User: The target is quinol monooxygenase YgiN from Planctomycetota.

Target sequence: MPRLAHQVFFKLKNRDEASVTKLLDACEEYLTNHEGTVDFAVGQREPRYDRPVNADYDVALHVVFSDQAAHDKYQVAERHLKFIEQQKDNWDSVQVFDTNLRD

Starting binder: GPSPFSPEQEAELEEVKLEAGIIAWRRFKEEGISEEEIRENAFEFFRDAFYEALKGFPLRPSPAVEERVRQYRDYAERFALAYLIAR

Folding the sequences together gives this model.
């Protein structure tokens, strides 16, 4: 079963530093330590533009799961559902990329 | 104590709950269930999924299990909302 990379790019309605920090903190509180997590990282967009890059987001979340079953459990876990309920009102858009990783 | 379930049975019920969520989420996607139907029937969809998941565990249906399932109404409603946001 391939590892699954779950990558999420949040664009916020209110894009100030406090709102970015609130989302980063919530990601760390609610989205870490789920069963089957192989890697977790969250961060603010790098603002440098010395080449064309996508800049239409504010926060990126990167979670690697051991397999699709681990991602399925994460998706329905109570902590994940609380994250969505708490944070969704300031999301302008959310882009999700799920990728089967090669070994 | 106050629970009719042993600690081992409590752990089983938590696993059944997770599997039920997975079953219900998959059904919402695969069967094309409308947003209105999901919102109106979230608990019923979860309860059906719960008893389907339970078949894979030693714990058997009983009035005590049904009482526990009814305690998941708030979870089921939050679950349905999360699905509708994430779909």
């Amino acid at each position: 079963m391939p590892r699954l990379a779950h990558q999420v790019f949040f664009k916020l309605k209110n894009r100030d530093e406090a709102s970015v920090t609130k989302l980063l903190d919530a990601c760390e509180e609610y989205l870490t330590n789920h069963e089957g997590t192989v890697d977790f990282a969250v961060g603010q967009r790098e603002p440098r533009y010395d080449r064309p890059v996508n800049a239409d987001y504010d926060v990126a979340l990167h979670v690697v799961f051991s397999d699709q079953a681990a991602h399925d459990k994460y998706q329905v876990a109570e902590r994940h559902l609380k994250f969505i309920e708490q944070q969704k009102d300031n999301w302008d858009s959310v882009q999700v990329f799920d990728t089967n990783l090669r070994d | 104590g106050p629970s009719p379930f042993s600690p081992e049975q409590e752990a089983e019920l938590e696993e059944v709950k997770l599997e039920a969520g997975i079953i219900a989420w998959r059904r919402f996607k695969e069967e094309g269930i409308s947003e209105e139907e999901i919102r109106e029937n979230a608990f019923e969809f979860f309860r059906d999924a719960f008893y389907e998941a339970l078949k894979g565990f030693p714990l058997r249906p009983s009035p005590a299990v049904e009482e526990r399932v009814r305690q998941y109404r708030d979870y089921a409603e939050r679950f349905a909302l999360a699905y509708l946001i994430a779909r």

All structures and outcomes here are computed predictions, with nothing measured in a lab. What happens with Y75M and A82M together in the binder?

Model: In binder helix 3, Y75 hydrogen-bonds to the backbone of target V76 and rests against L81, while A82 grazes target L81 and I84. The modelled interaction gets much weaker. No reliable pose emerges, so the new contacts are unknown. Losing the tyrosine ring or crowding position 82 could be responsible.

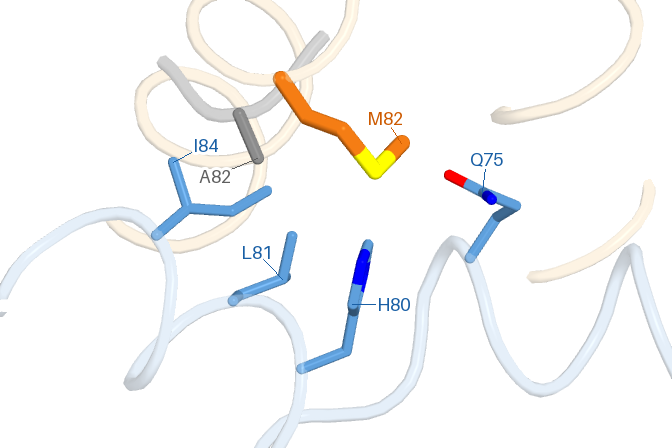
A82M near target Q75, H80, L81 and I84, with the old side chain gray, the new one orange and target residues blue. Here and below, any dashes link polar atoms that lie close in one sampled model; a bond that most other predictions lack is treated as absent in the text.

User: What about F79V?

Model: F79, in binder helix 3, lies against target V76. With valine, the modelled interaction becomes much stronger, making this variant the running best. V79 touches the same residue, so the contacts don't explain the gain. Perhaps the smaller side chain lets the helix settle more comfortably.

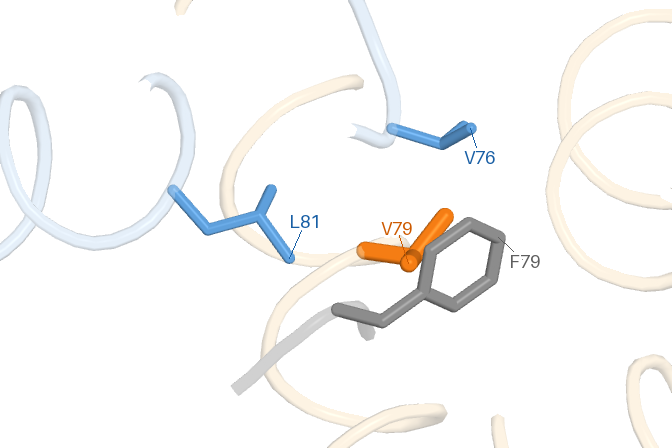
F79V beside target V76 and L81.

User: Keeping V79, what does A82F do?

Model: Binder A82 only brushes target L81 and I84. Phenylalanine weakens the modelled interaction. The ring reaches target Q75, H80, L81 and I84, but binder W25, R78 and V79 lose contacts with target Q75, E85 and V76, respectively. Binder E15 pairs with target K73 while nearing the like-charged E35. The bulk seems to shift the binder, and A82 stays.

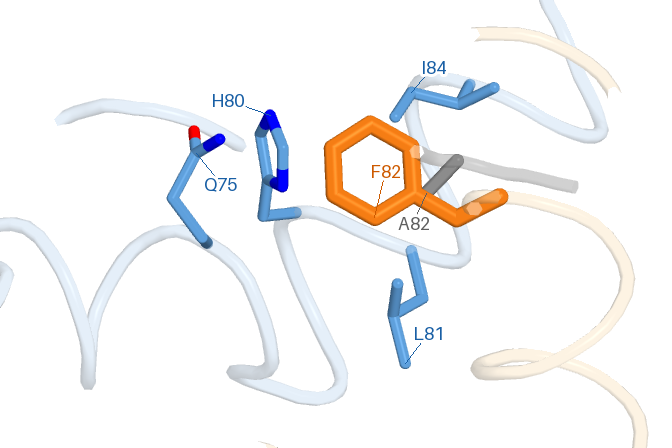
A82F among target Q75, H80, L81 and I84.

User: And L18A with G21A?

Model: Both sit in binder helix 1, where L18 presses on target V76 and G21 just reaches it. The modelled interaction is about the same, and neither substitution is kept. Binder A21 and I22 now meet V76, while A18 only skims it and V79 lets go, so gains and losses may cancel.

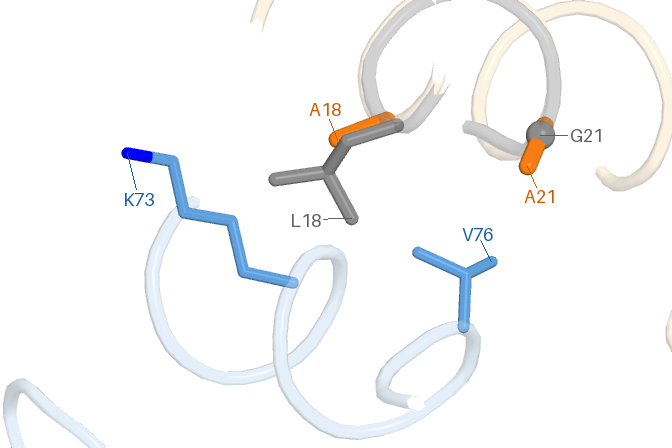
L18A and G21A near target K73 and V76.

User: How does V69L fare?

Model: V69, in binder helix 3, has no lasting contact with the target. The substitution leaves the modelled interaction essentially unchanged and is set aside. Leucine makes no lasting contact either, probably because this position lies outside the interface.

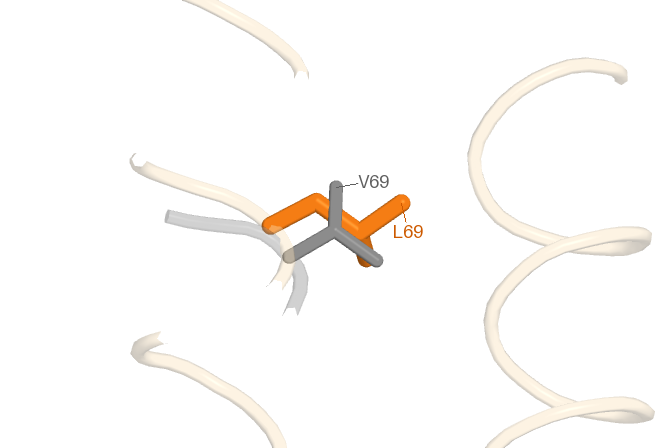
V69L, with no target residue close enough to draw.

User: What about R26N?

Model: R26, in binder helix 1, forms a salt bridge with target D72. The modelled interaction gets weaker, so arginine stays. Asparagine finds no steady partner, likely because it is too short and lacks the positive charge that complements aspartate.

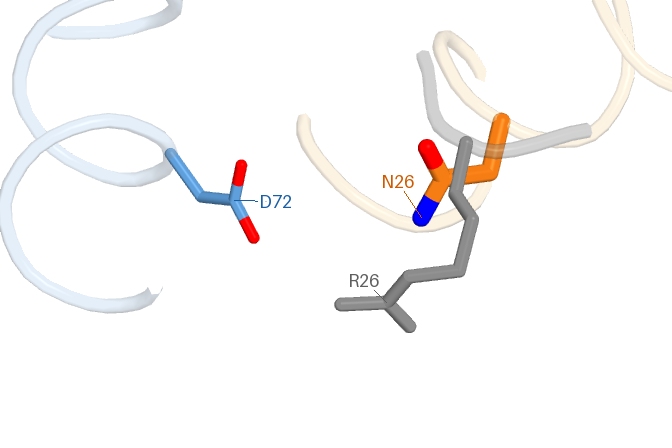
R26N beside target D72.

User: What does G21I do?

Model: Binder G21 makes only glancing contact with target V76. Isoleucine makes the modelled interaction much weaker. It and binder W25 now lean on V76, but binder K17 loses its salt bridge to target E78, and I22 leaves target K73. Since alanine is tolerated alongside L18A, a large branched side chain may be more than this spot can hold.

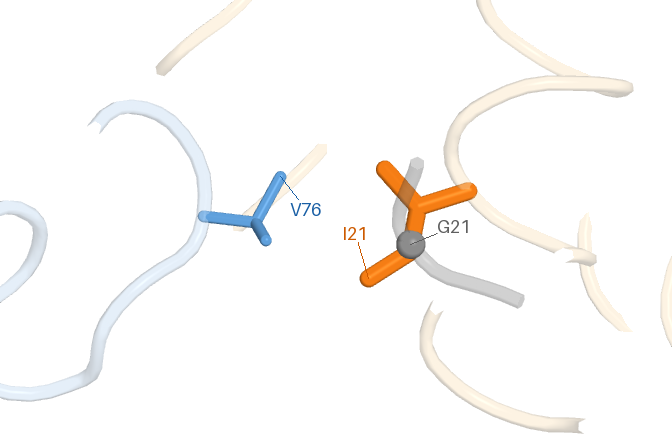
G21I beside target V76.

User: And A86W?

Model: A86, at the end of binder helix 3, lightly touches target V96. The modelled interaction holds about level, so the running best is unchanged. Tryptophan reaches target V8, F10, H80, I84, W91, V94 and V96, and binder I22 picks up V76. These added contacts don't explain the flat result, though fitting the large ring may carry a cost.

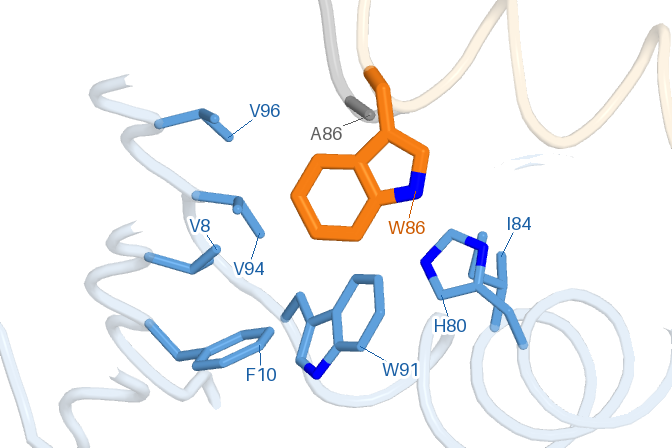
A86W among target V8, F10, H80, I84, W91, V94 and V96.

User: What comes of K17Y?

Model: K17, in binder helix 1, makes a salt bridge with target E78. There is little change in the modelled interaction, and lysine stays. Tyrosine scarcely reaches E78, while binder W25 gains contact with target V76. This salt bridge appears dispensable, so its loss alone probably doesn't account for the G21I result.

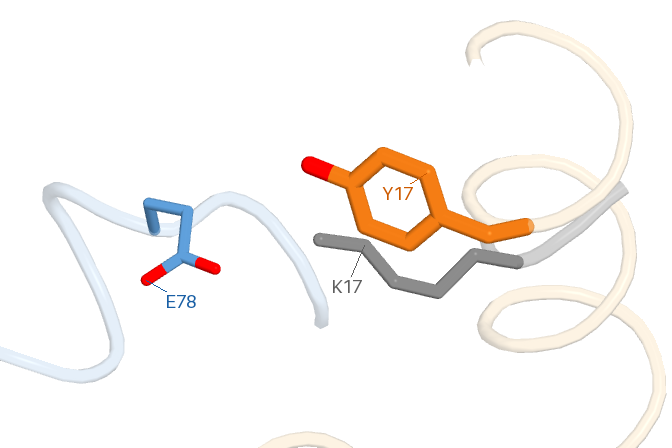
K17Y beside target E78.

User: How about L18Q with Y75W?

Model: Binder L18 rests on target V76, and binder Y75 hydrogen-bonds to that residue's backbone while lying against target E78 and L81. The modelled interaction gets stronger, and both substitutions join the running best.

W75 covers target V76 and L81 without the backbone bond, and Q18 only grazes V76. Binder I22 gains V76 and W25 hydrogen-bonds to target Q75, while the K17 salt bridge and V79's contact with V76 disappear. The broader ring may suit this hydrophobic patch, but neither substitution can be credited alone.

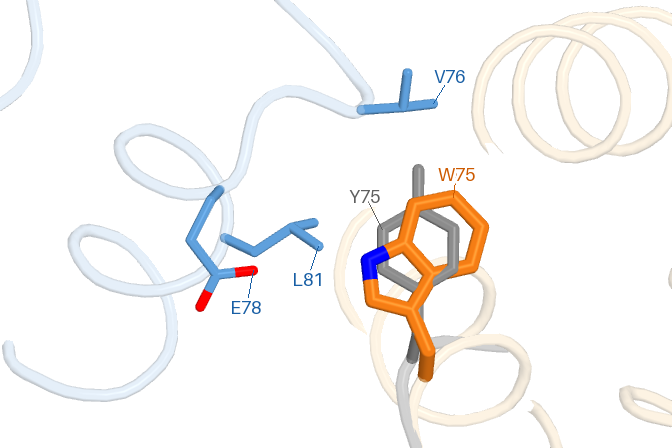
Y75W near target V76, E78 and L81.

User: On that background, what does A86L do?

Model: Binder A86 now sits just within reach of target I84 and V96. Leucine strengthens the modelled interaction and is carried forward. It settles against I84, although binder W25 loses its hydrogen bond to target Q75. A medium-sized aliphatic side chain plausibly fills space that alanine leaves empty, and fits more easily than tryptophan.

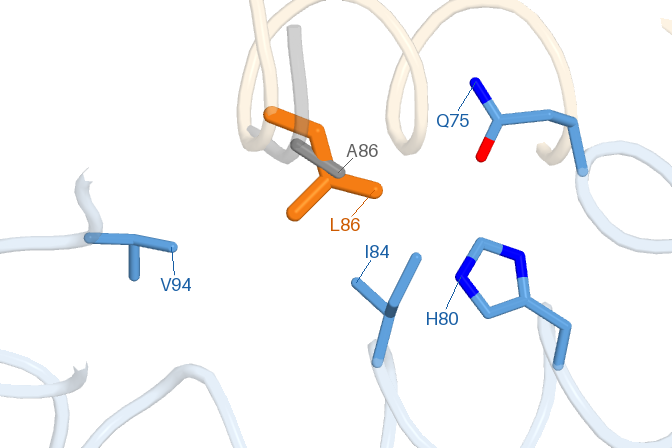
A86L near target Q75, H80, I84 and V94.

User: What about W25L with R78Y?

Model: W25, in binder helix 1, lies against target Q75. Binder R78, in helix 3, forms salt bridges with target E78 and E85 and presses on L81 and E85. Together the substitutions leave the modelled interaction much weaker.

L25 still meets target Q75, and Y78 touches L81 and E85, hydrogen-bonding to the latter's backbone. Binder K29, V79 and L86 gain contacts with target Q75, L81 and V94, respectively. Both salt bridges are gone, a likely cause, though this pair doesn't separate the two effects.

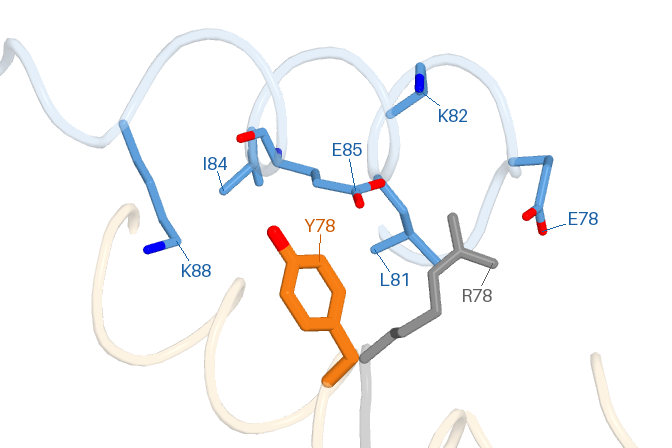
R78Y near target E78, L81, K82, I84, E85 and K88.

User: And W25H with L86S?

Model: In the running best, W25 rests on target Q75 and L86 on target I84. The modelled interaction weakens sharply. H25 keeps the Q75 contact and adds a hydrogen bond, and binder V79 regains target V76, but S86 merely skims target Q75 and V96. Both new side chains are smaller and more polar, so lost hydrophobic surface at either position could be the cause.

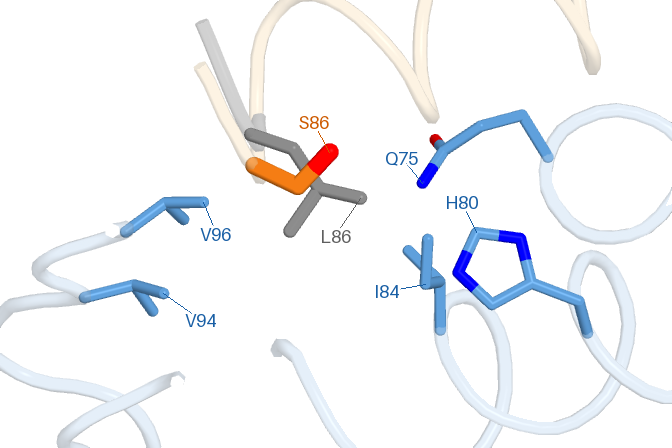
L86S near target Q75, H80, I84, V94 and V96.

User: What does R78Y do by itself?

Model: Binder R78 bridges target E78 and E85 while lying along L81. The modelled interaction is much weaker with this single substitution. Y78 retains only packing against E85. Binder W75 hydrogen-bonds to target E78, V79 meets L81 and L86 meets V96, but binder I85 loses target I84. A positive charge between the two glutamates seems important. R78Y could account for the earlier drop with W25L, whose own effect remains unknown.

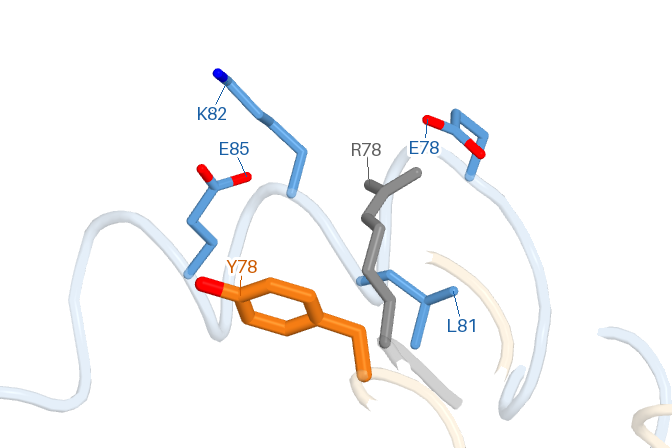
R78Y beside target E78, L81, K82 and E85.

User: How do W25S and W75M fare together?

Model: Binder W25 contacts target Q75, and binder W75 covers target V76 and L81. Replacing both makes the modelled interaction much weaker. S25 hardly reaches V76, M75 only brushes V76 and L81, and binder I85 comes away from target I84. The large rings probably supply packing that these replacements cannot, though their separate shares are unclear.

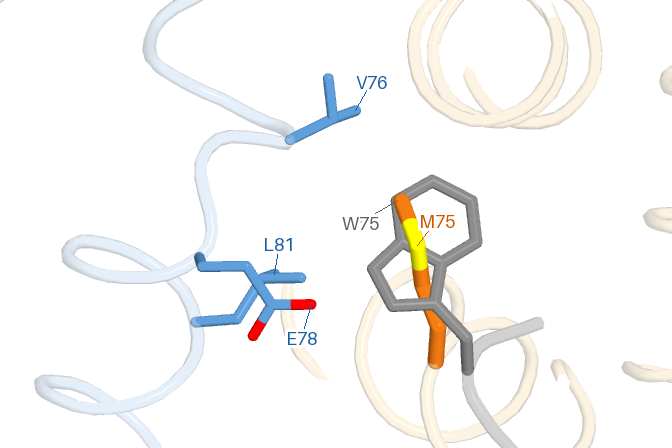
W75M near target V76, E78 and L81.

User: What about L86Y?

Model: Binder L86 sits against target I84. The modelled interaction gets weaker, so leucine stays. Tyrosine hydrogen-bonds to target H80 and contacts H80, I84, V94 and V96. Binder V79 regains target V76, but binder I85 loses I84. As with tryptophan, touching more residues brings no advantage, perhaps because a rigid ring fits less easily here.

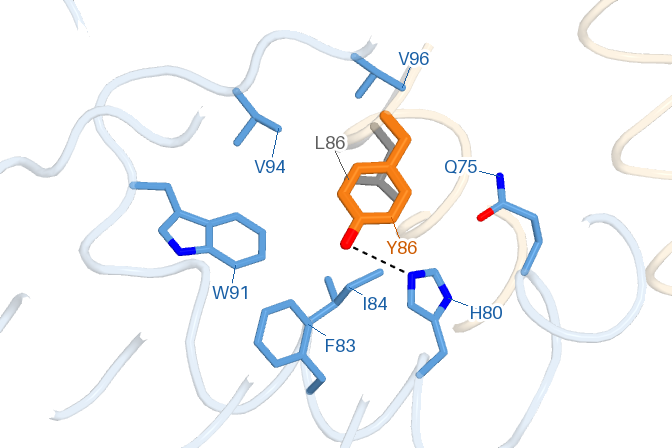
L86Y among target Q75, H80, F83, I84, W91, V94 and V96.

User: Which design is best overall, and what does this target want from a binder?

Model: The best carries L18Q, Y75W, F79V and A86L, and its modelled interaction is much stronger than the starting binder's, with a confidently predicted interface.

Its sequence: GPSPFSPEQEAELEEVKQEAGIIAWRRFKEEGISEEEIRENAFEFFRDAFYEALKGFPLRPSPAVEERVRQYRDWAERVALAYLILR

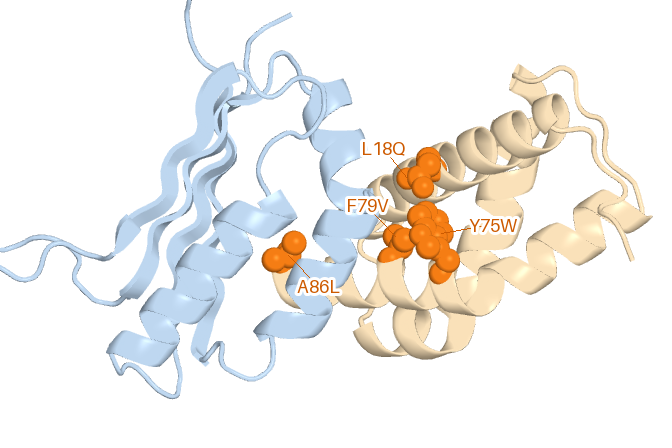
The whole final complex, with the target pale blue, the binder pale orange and side chains that differ from the start as orange spheres.

The predictions favor hydrophobic packing on target V76, L81 and I84, flanked by complementary charges. In binder helix 1, that means I22 against target D72, K73 and V76, and R26 paired with D72. Tryptophan at binder position 25, against target Q75, also looks useful, though it is only ever replaced alongside another substitution.

In binder helix 3, they favor a large aromatic at 75 over target V76 and L81, arginine at 78 between target E78 and E85, and valine over phenylalanine at 79. Binder I85 lies against target I84, K88 and W91, and position 86 does best with leucine on I84.

The predictions argue against bulk at binder positions 21 and 82, removing the charge at 26 or 78, and swapping L86 for an aromatic ring, even when a substitution adds contacts.